Side-chain chemistry at the interface of a minibinder and an ArsR/SmtB regulator

This site posed the problem of covering exposed hydrophobic side chains without stranding the polar ones between them. Proline, phenylalanine and valine lay among serines, histidines and basic residues, and a polar group that gives up its water usually needs a new partner in return. The target was an ArsR/SmtB family metalloregulatory transcription factor from Candidatus Accumulibacter, and the binder was an 86-residue minibinder. All structures and outcomes here came from computational prediction, and none was tested experimentally.

Target sequence: SIVRFDSNALPDRQYFGIVGTMTNTDAVTALAALAQDSRLAIFRLLVNNTPAGLTVGLIAEQLELPAPTLSFHLKTLTHAGLIRTAQEGRFVRCHAAMDRIDALVGFLTDNCCGGHPEICQAREP

Starting binder: MPLSKAEQKEFFQLPFDINQADLFGSDAEEQAAADRFLAFLRRTPKKLGAKKPPTKADVRRLMKAFPNVDSNEEMLETLVRVIRAQ

This is the structural model for those sequences.
């Protein structure tokens, strides 16, 4: 196994934000889930309320979405892996899956700079 | 809208129940919810303009179409449109 000396410095993957592998199908599914006004608003609202998340009722109230349509949007976002849900007694609380959005960004920017790694090194802080 | 207010209320609960079973229930619960939605469609075929008895394929078409709308009014319009096009 890899010694923990440079676990944070794993080659290339750490610099491009890739944590775990995202398939092309996973990326398409995530992008399709965000390609709708209400679903984008829901996701951004949950990001803005990380890490606590929000209950389904608060989402519906703040975005003024009817329960039937909200249930479809939450299902689409959940199936895409972009949000996670947890039961808190009688309520359901939703959280943005920050690791999945990081993986999506990493997938989209993988092999950056047109295949010129020297440019990517120049972007290091 | 061809459905009464009571029928509209019943309608909105049906896809909601399918989604809840999908997210938080079992495959059996989701199937039972889908069966209830099919039964609703089969009780209202003339009101919706159905040309033949609704089937599970109609439920599947509806559940694929509903994520594309943002209002109860659009959901009702979609219901009628999909059933009339069967």
């Amino acid at each position: 196994s890899i010694v923990r000396f440079d676990s944070n410095a794993l080659p290339d993957r750490q610099y491009f934000g890739i944590v775990g592998t995202m398939t092309n199908t996973d990326a398409v599914t995530a992008l399709a889930a965000l390609a709708q006004d209400s679903r984008l608003a829901i996701f951004r609202l949950l990001v803005n309320n990380t890490p606590a998340g929000l209950t389904v009722g608060l989402i519906a109230e703040q975005l003024e979405l009817p329960a039937p349509t909200l249930s479809f949007h939450l299902k689409t976002l959940t199936h895409a892996g972009l949000i996670r849900t947890a039961q808190e007694g009688r309520f359901v609380r939703c959280h943005a899956a920050m690791d999945r959005i990081d993986a999506l960004v990493g997938f989209l920017t993988d092999n950056c700079c047109g295949g010129h790694p020297e440019i990517c090194q120049a972007r290091e802080p | 809208m061809p459905l009464s207010k009571a029928e509209q209320k019943e309608f909105f609960q049906l896809p909601f129940d399918i989604n809840q079973a999908d997210l938080f229930g079992s495959d059996a619960e989701e199937q039972a919810a889908a069966d209830r939605f099919l039964a609703f469609l089969r009780r209202t075929p003339k009101k919706l303009g159905a040309k033949k008895p609704p089937t599970k394929a109609d439920v599947r078409r509806l559940m694929k179409a509903f994520p594309n709308v943002d209002s109860n009014e659009e959901m009702l319009e979609t219901l009628v449109r999909v059933i009339r096009a069967q």

In the starting model, the binder's first helix lay along the target helix running through Pro68, Ser71, Phe72, Lys75 and His79, and reached the strand residues Thr85 and Val92. The binder's third helix also leaned on target Phe72, the following loop reached Gln36, Ser38 and His73, and the fourth helix met Pro66, Pro68 and Thr69. Each mutant carried one replacement and was compared with the incumbent, meaning the best design up to that point.

With the starting design as the baseline, Met75→Tyr sharply lowered predicted affinity. Binder Met75, in the fourth helix, had packed against target Pro68 and Thr69, whereas the mutant could not be placed on the target with confidence. Methionine is slender and flexible, so a rigid aromatic ring may have been too much for that space.

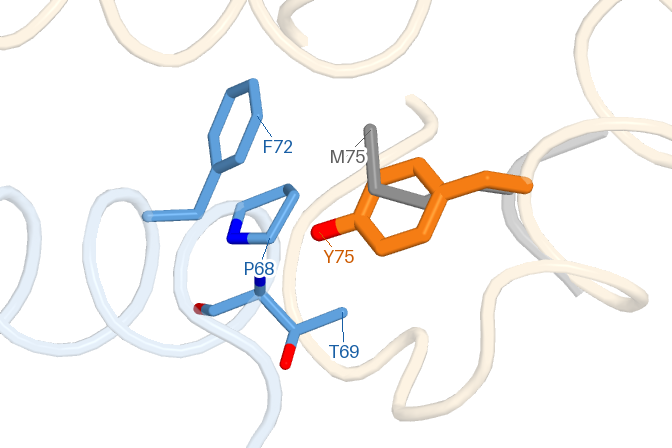
Met75→Tyr laid onto the earlier design's pose near target Pro68, Thr69 and Phe72, with the old side chain in gray, the new one in orange and target residues in blue. Throughout, dashed lines are the polar contacts of just the one model drawn; only those that persist from model to model count as bonds in the text.

The binder bearing Asn72→Leu was predicted to outperform the incumbent. Asn72, also in the binder's fourth helix, had rested on target Pro66, and leucine kept that contact while reaching Pro68 as well. Proline rings offer hydrocarbon surface and no side-chain hydrogen bonding, so they probably suited leucine better than an amide. This mutant became the incumbent, and Leu72 was carried forward.

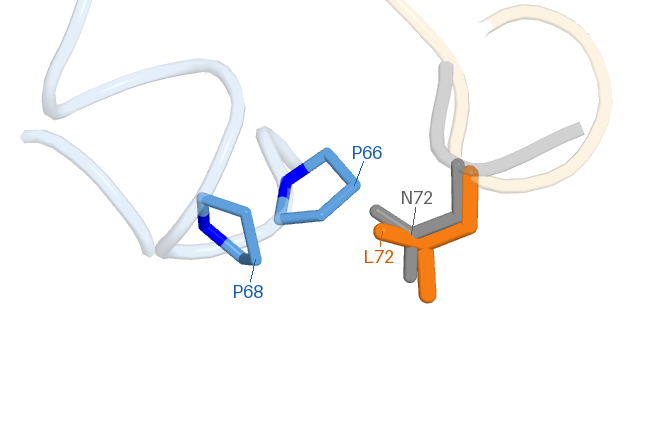
Asn72→Leu beside target Pro66 and Pro68.

The effect of Phe24→Ile on predicted binding was detrimental. From the binder's first helix, Phe24 had covered the target strand residues Thr85 and Val92, and isoleucine left both for Gln87. Binder Leu23 gained packing on target Leu74 and a backbone hydrogen bond to Thr85, but both it and binder Asn19 lost hold of target Lys75, including the asparagine's hydrogen bond. The shorter, beta-branched side chain seemed to reseat this end of the helix at a net cost.

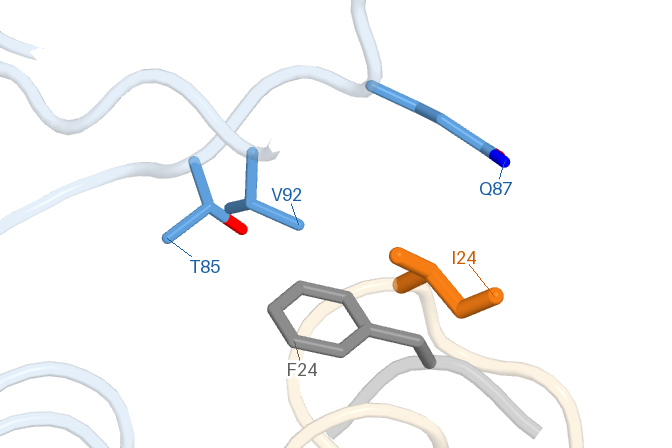
Phe24→Ile with target Thr85, Gln87 and Val92.

For Asp70→Ala, the modelled interface was far worse than the incumbent's. Asp70, in the binder's loop, had hydrogen-bonded to target Gln36, Ser38 and His73, while alanine made no lasting contact. A new salt bridge between binder Asp22 and target Lys75 did not make up the difference. The carboxylate appeared to tie together separate stretches of the target, which a methyl group cannot do.

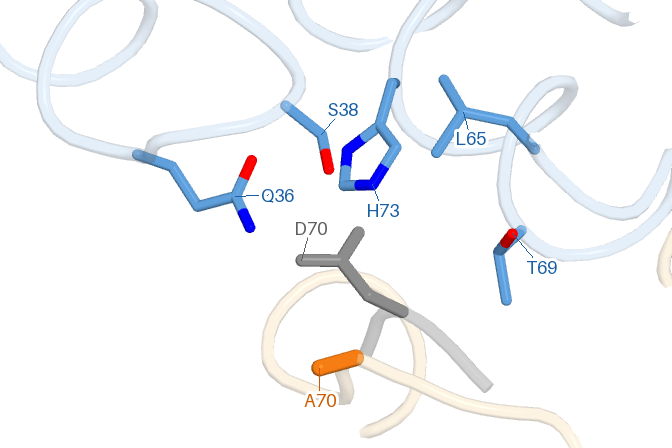
Asp70→Ala with target Gln36, Ser38, Leu65, Thr69 and His73.

Relative to the incumbent, Met75→Ala greatly reduced expected affinity. No reliable pose emerged once the side chain that had lain against target Pro68 and Thr69 was cut back. Since tyrosine had fared similarly, the likeliest reading was that this position needed enough length to reach the target and enough flexibility to fit it.

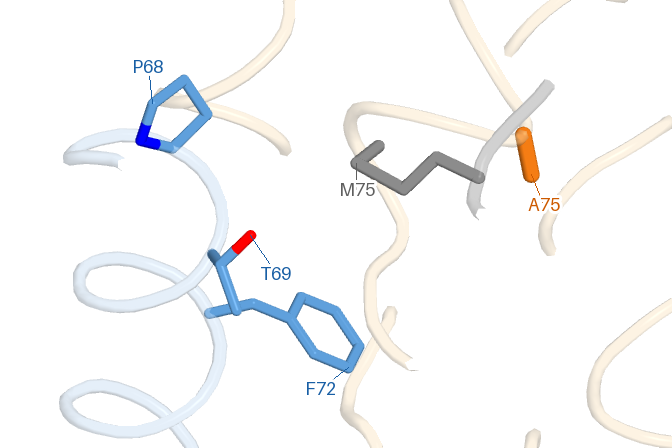
Met75→Ala near target Pro68, Thr69 and Phe72.

The binder with Asn19→Thr fell far short of the incumbent in the prediction. Asn19, in the binder's first helix, had hydrogen-bonded to target Ser71 and Lys75 and packed against those residues and Phe72. Threonine still touched Ser71 and Lys75 but lost the hydrogen bonds and the Phe72 contact, and binder Asn68 lost its hydrogen bond to target Arg39. Gains elsewhere, including a salt bridge from binder Asp22 to target Lys75, were not enough. The short hydroxyl side chain presumably could not span the partners that the amide had joined.

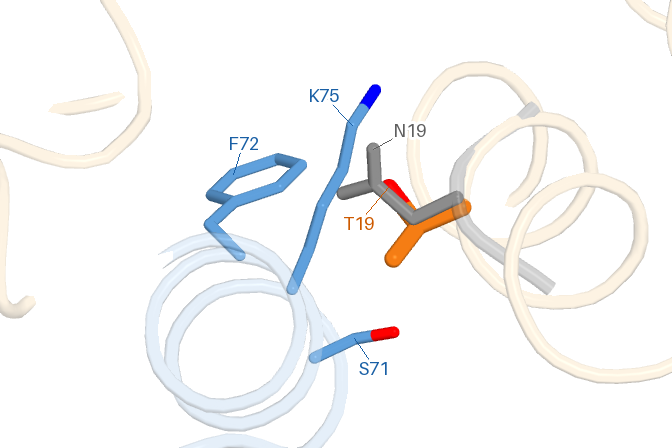
Asn19→Thr facing target Ser71, Phe72 and Lys75.

Phe24→Leu had a roughly neutral effect on computed binding, and the incumbent stayed. Leucine gave up target Thr85 and picked up Gln87, as isoleucine had, but it held on to Val92. Binder Leu23 made the same new contacts as in the isoleucine mutant, while packing on target Lys75 was again lost, along with a backbone hydrogen bond from binder Pro67 to target Arg39. Binder Asn19, however, kept its hydrogen bond to Lys75. That bond and the cover over Val92 may explain why leucine was tolerated where isoleucine was not.

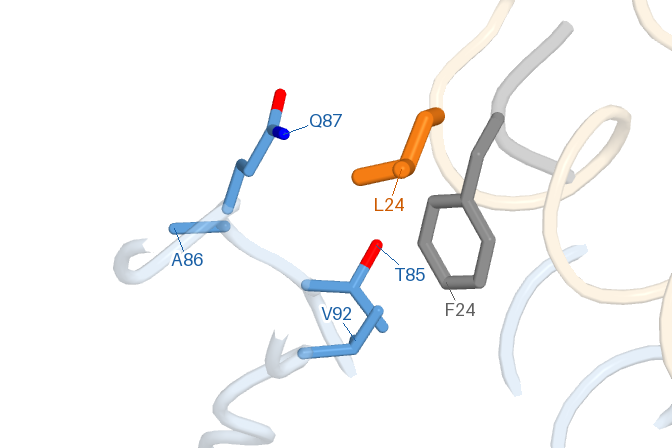
Phe24→Leu with target Thr85, Ala86, Gln87 and Val92.

With Val69→Thr, the predicted interface was worse than that of the incumbent. This binder loop residue only grazed target Thr69 and His73, both before and after the replacement, so the contacts did not explain the loss. Exchanging a methyl for a hydroxyl might have disturbed the loop that presents binder Asp70, but that was conjecture.

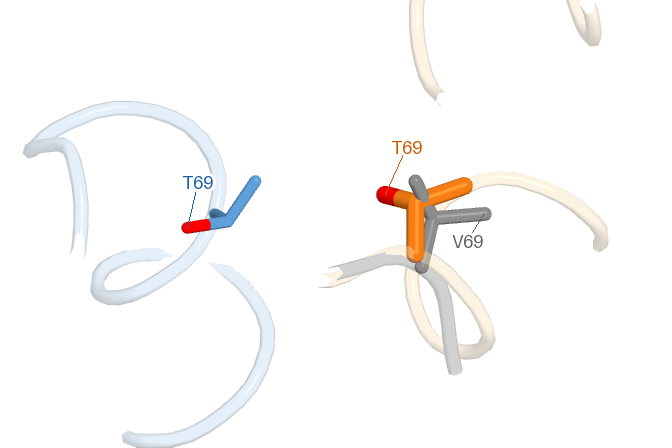
Binder Val69→Thr near target Thr69.

Measured against the incumbent's prediction, Asn19→Leu cut affinity steeply. The model no longer settled on a convincing complex. Leucine is close to asparagine in size and shape but cannot hydrogen-bond to target Ser71 or Lys75, which suggested that filling the space was insufficient. The same exchange had helped at binder position 72, but there the neighbors were prolines.

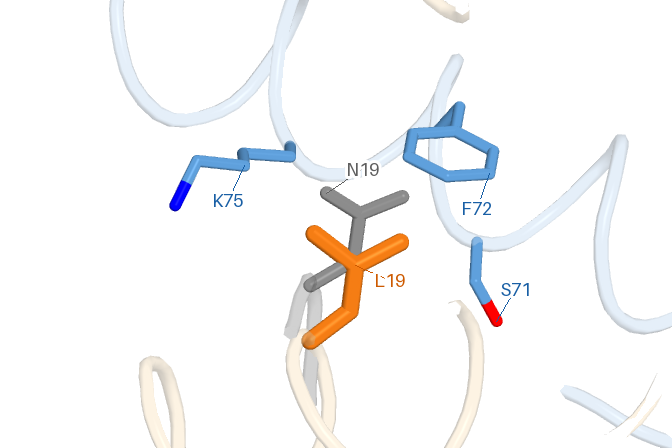
Asn19→Leu by target Ser71, Phe72 and Lys75.

The binder carrying Asp22→Gly was predicted to underperform the incumbent by a wide margin. Asp22, in the binder's first helix, had packed on target Lys75 and hydrogen-bonded to His79, and glycine kept no steady contact with the target. An acidic group is a natural match for such neighbors. Glycine also tends to loosen helices, so the loss could have reflected both missing contacts and a less stable backbone.

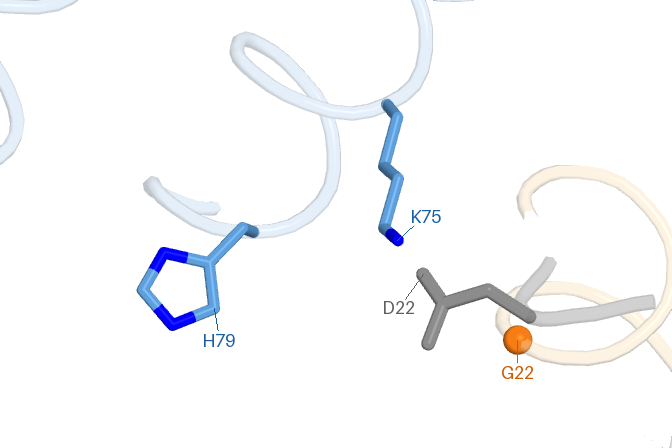
Asp22→Gly with target Lys75 and His79.

The predicted effect of Ser71→Gln on binding was strongly detrimental. The binder's Ser71, in the loop just before the fourth helix, had only brushed target Thr69, yet the mutant yielded no trustworthy pose. So faint a contact could not account for that. Serine often caps the start of a helix, and glutamine may have removed such a cap or crowded the loop.

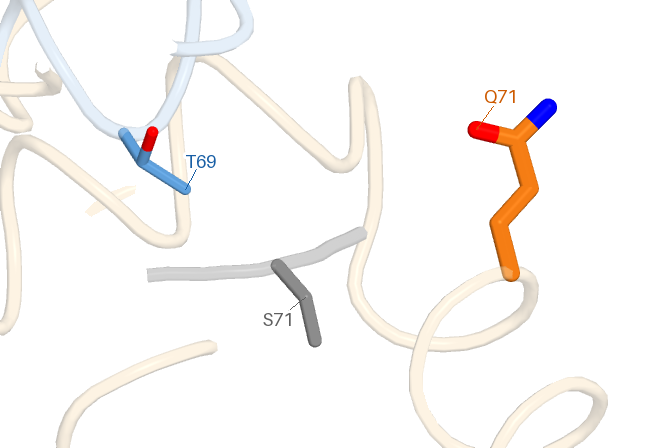
Binder Ser71→Gln laid onto the earlier design's pose near target Thr69.

For Asn19→Ala, the interface was expected to be much worse than the incumbent's. This mutant also lacked a dependable binding pose. Alanine suits helices and is unlikely to clash, so the result pointed to the loss of the amide's hydrogen bonds and packing around target Ser71, Phe72 and Lys75.

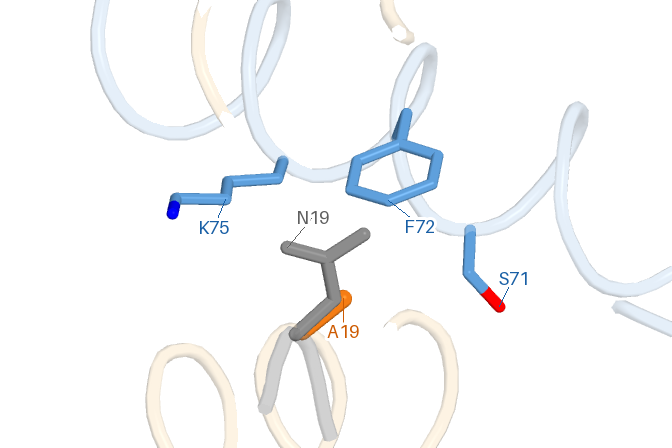
Asn19→Ala opposite target Ser71, Phe72 and Lys75.

Taking the incumbent as the baseline, Phe16→His lowered predicted affinity. In the incumbent, Phe16 of the binder's first helix packed on target Ala67, Pro68 and Ser71, but histidine retained only Ser71. The smaller, more polar ring was probably a poorer cover for the hydrocarbon surface of the alanine and proline.

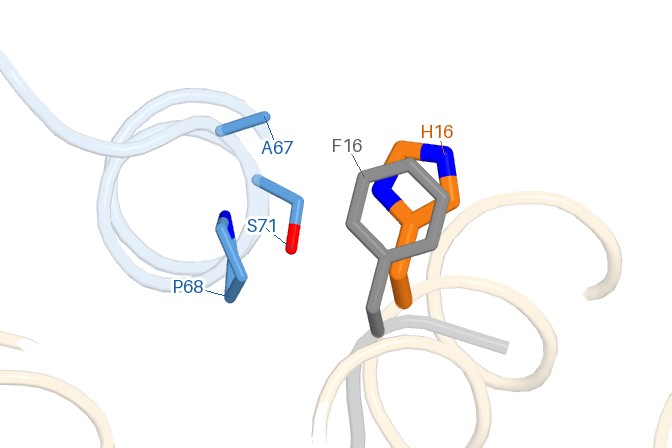
Phe16→His with target Ala67, Pro68 and Ser71.

The binder bearing Pro67→Glu outperformed the incumbent in the modelling. Pro67, in the binder's third helix, had packed on target Phe72 and made backbone hydrogen bonds to Arg39 and His73. Glutamate kept only the backbone bond to Arg39, so the direct contacts did not explain the gain. A freer backbone or a general attraction to the target's nearby basic residues might have helped, although no salt bridge from the glutamate was seen. This mutant became the incumbent, carrying Glu67 along with Leu72.

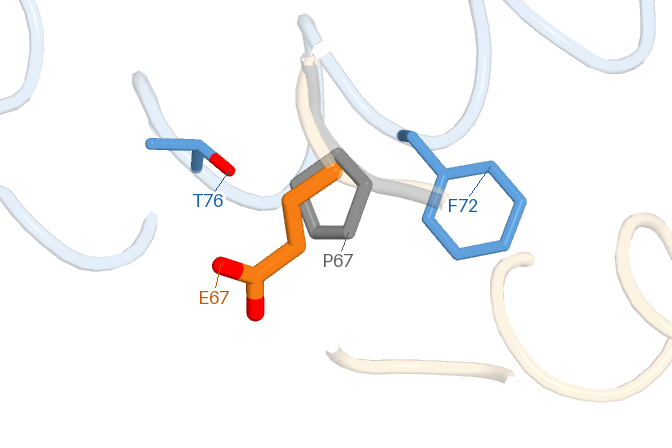
Pro67→Glu near target Phe72 and Thr76.

The effect of Asp70→Glu on computed binding was unfavorable. In the incumbent, the aspartate hydrogen-bonded to target Gln36, Ser38 and His73 and also packed on Leu65. Glutamate kept only the bond to Gln36 and brought its negative charge close to target Asp37. The extra methylene apparently pushed the carboxylate past its partners and toward repulsion. The drop was smaller than that seen earlier with alanine, consistent with part of the network surviving.

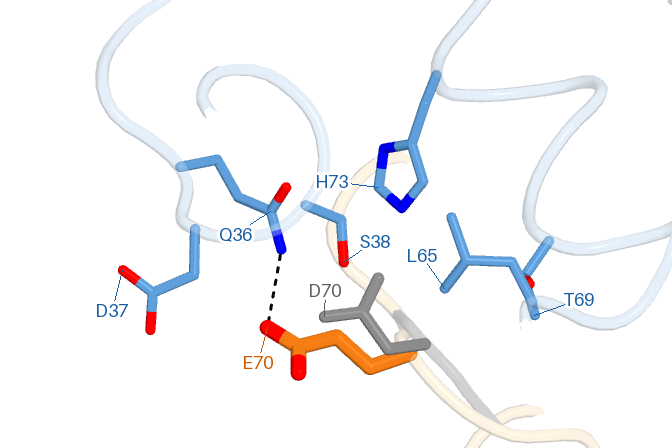
Asp70→Glu with target Gln36, Asp37, Ser38, Leu65, Thr69 and His73.

With Asn19→Glu, the modelled interface was far poorer than the incumbent's. No confident complex formed, even though an acid beside target Lys75 might look attractive on paper. Glutamate is longer than asparagine and lacks its hydrogen-bond donor. Taken with threonine, leucine and alanine, it suggested that this position depended on both the reach and the bonding pattern of a short amide.

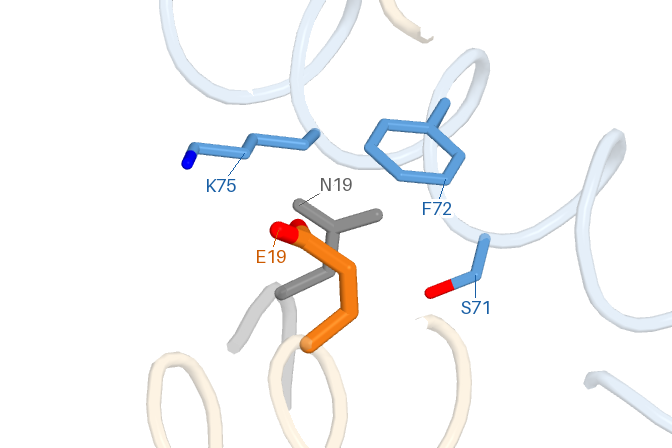
Asn19→Glu near target Ser71, Phe72 and Lys75.

The best design overall was Asn72→Leu/Pro67→Glu, which was predicted to bind far better than the starting design and had a confidently modelled interface.

Final binder: MPLSKAEQKEFFQLPFDINQADLFGSDAEEQAAADRFLAFLRRTPKKLGAKKPPTKADVRRLMKAFENVDSLEEMLETLVRVIRAQ

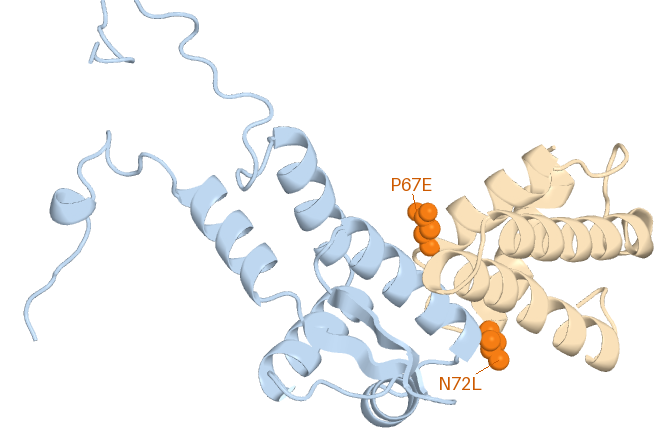
The final complex, with the target in pale blue, the binder in pale orange and the side chains that differ from the start as orange spheres.

For this target, the predictions favored precisely sized polar side chains at the hydrogen-bonding sites. On the binder, that meant asparagine at 19 for target Ser71 and Lys75, aspartate at 22 for Lys75 and His79, and the short carboxylate of aspartate at 70 for Gln36, Ser38 and His73. Around target Pro66, Ala67 and Pro68 they favored hydrophobic cover from binder Phe16, Leu72 and a flexible Met75. Binder position 24 did equally well with phenylalanine or leucine against target Val92, and position 67 did better with glutamate than proline, for uncertain reasons. Binder Pro15, Met63 and Phe66 covered target Phe72, but were never varied.

The predictions argued against shortening, lengthening or removing the polarity of binder Asn19, stripping the side chain from Asp22 or Asp70, and extending an acid toward target Asp37. They also disfavored isoleucine at binder position 24, histidine at 16, and tyrosine or alanine at 75. Finally, they favored keeping binder Val69 and Ser71, where replacements were costly even though those side chains hardly met the target.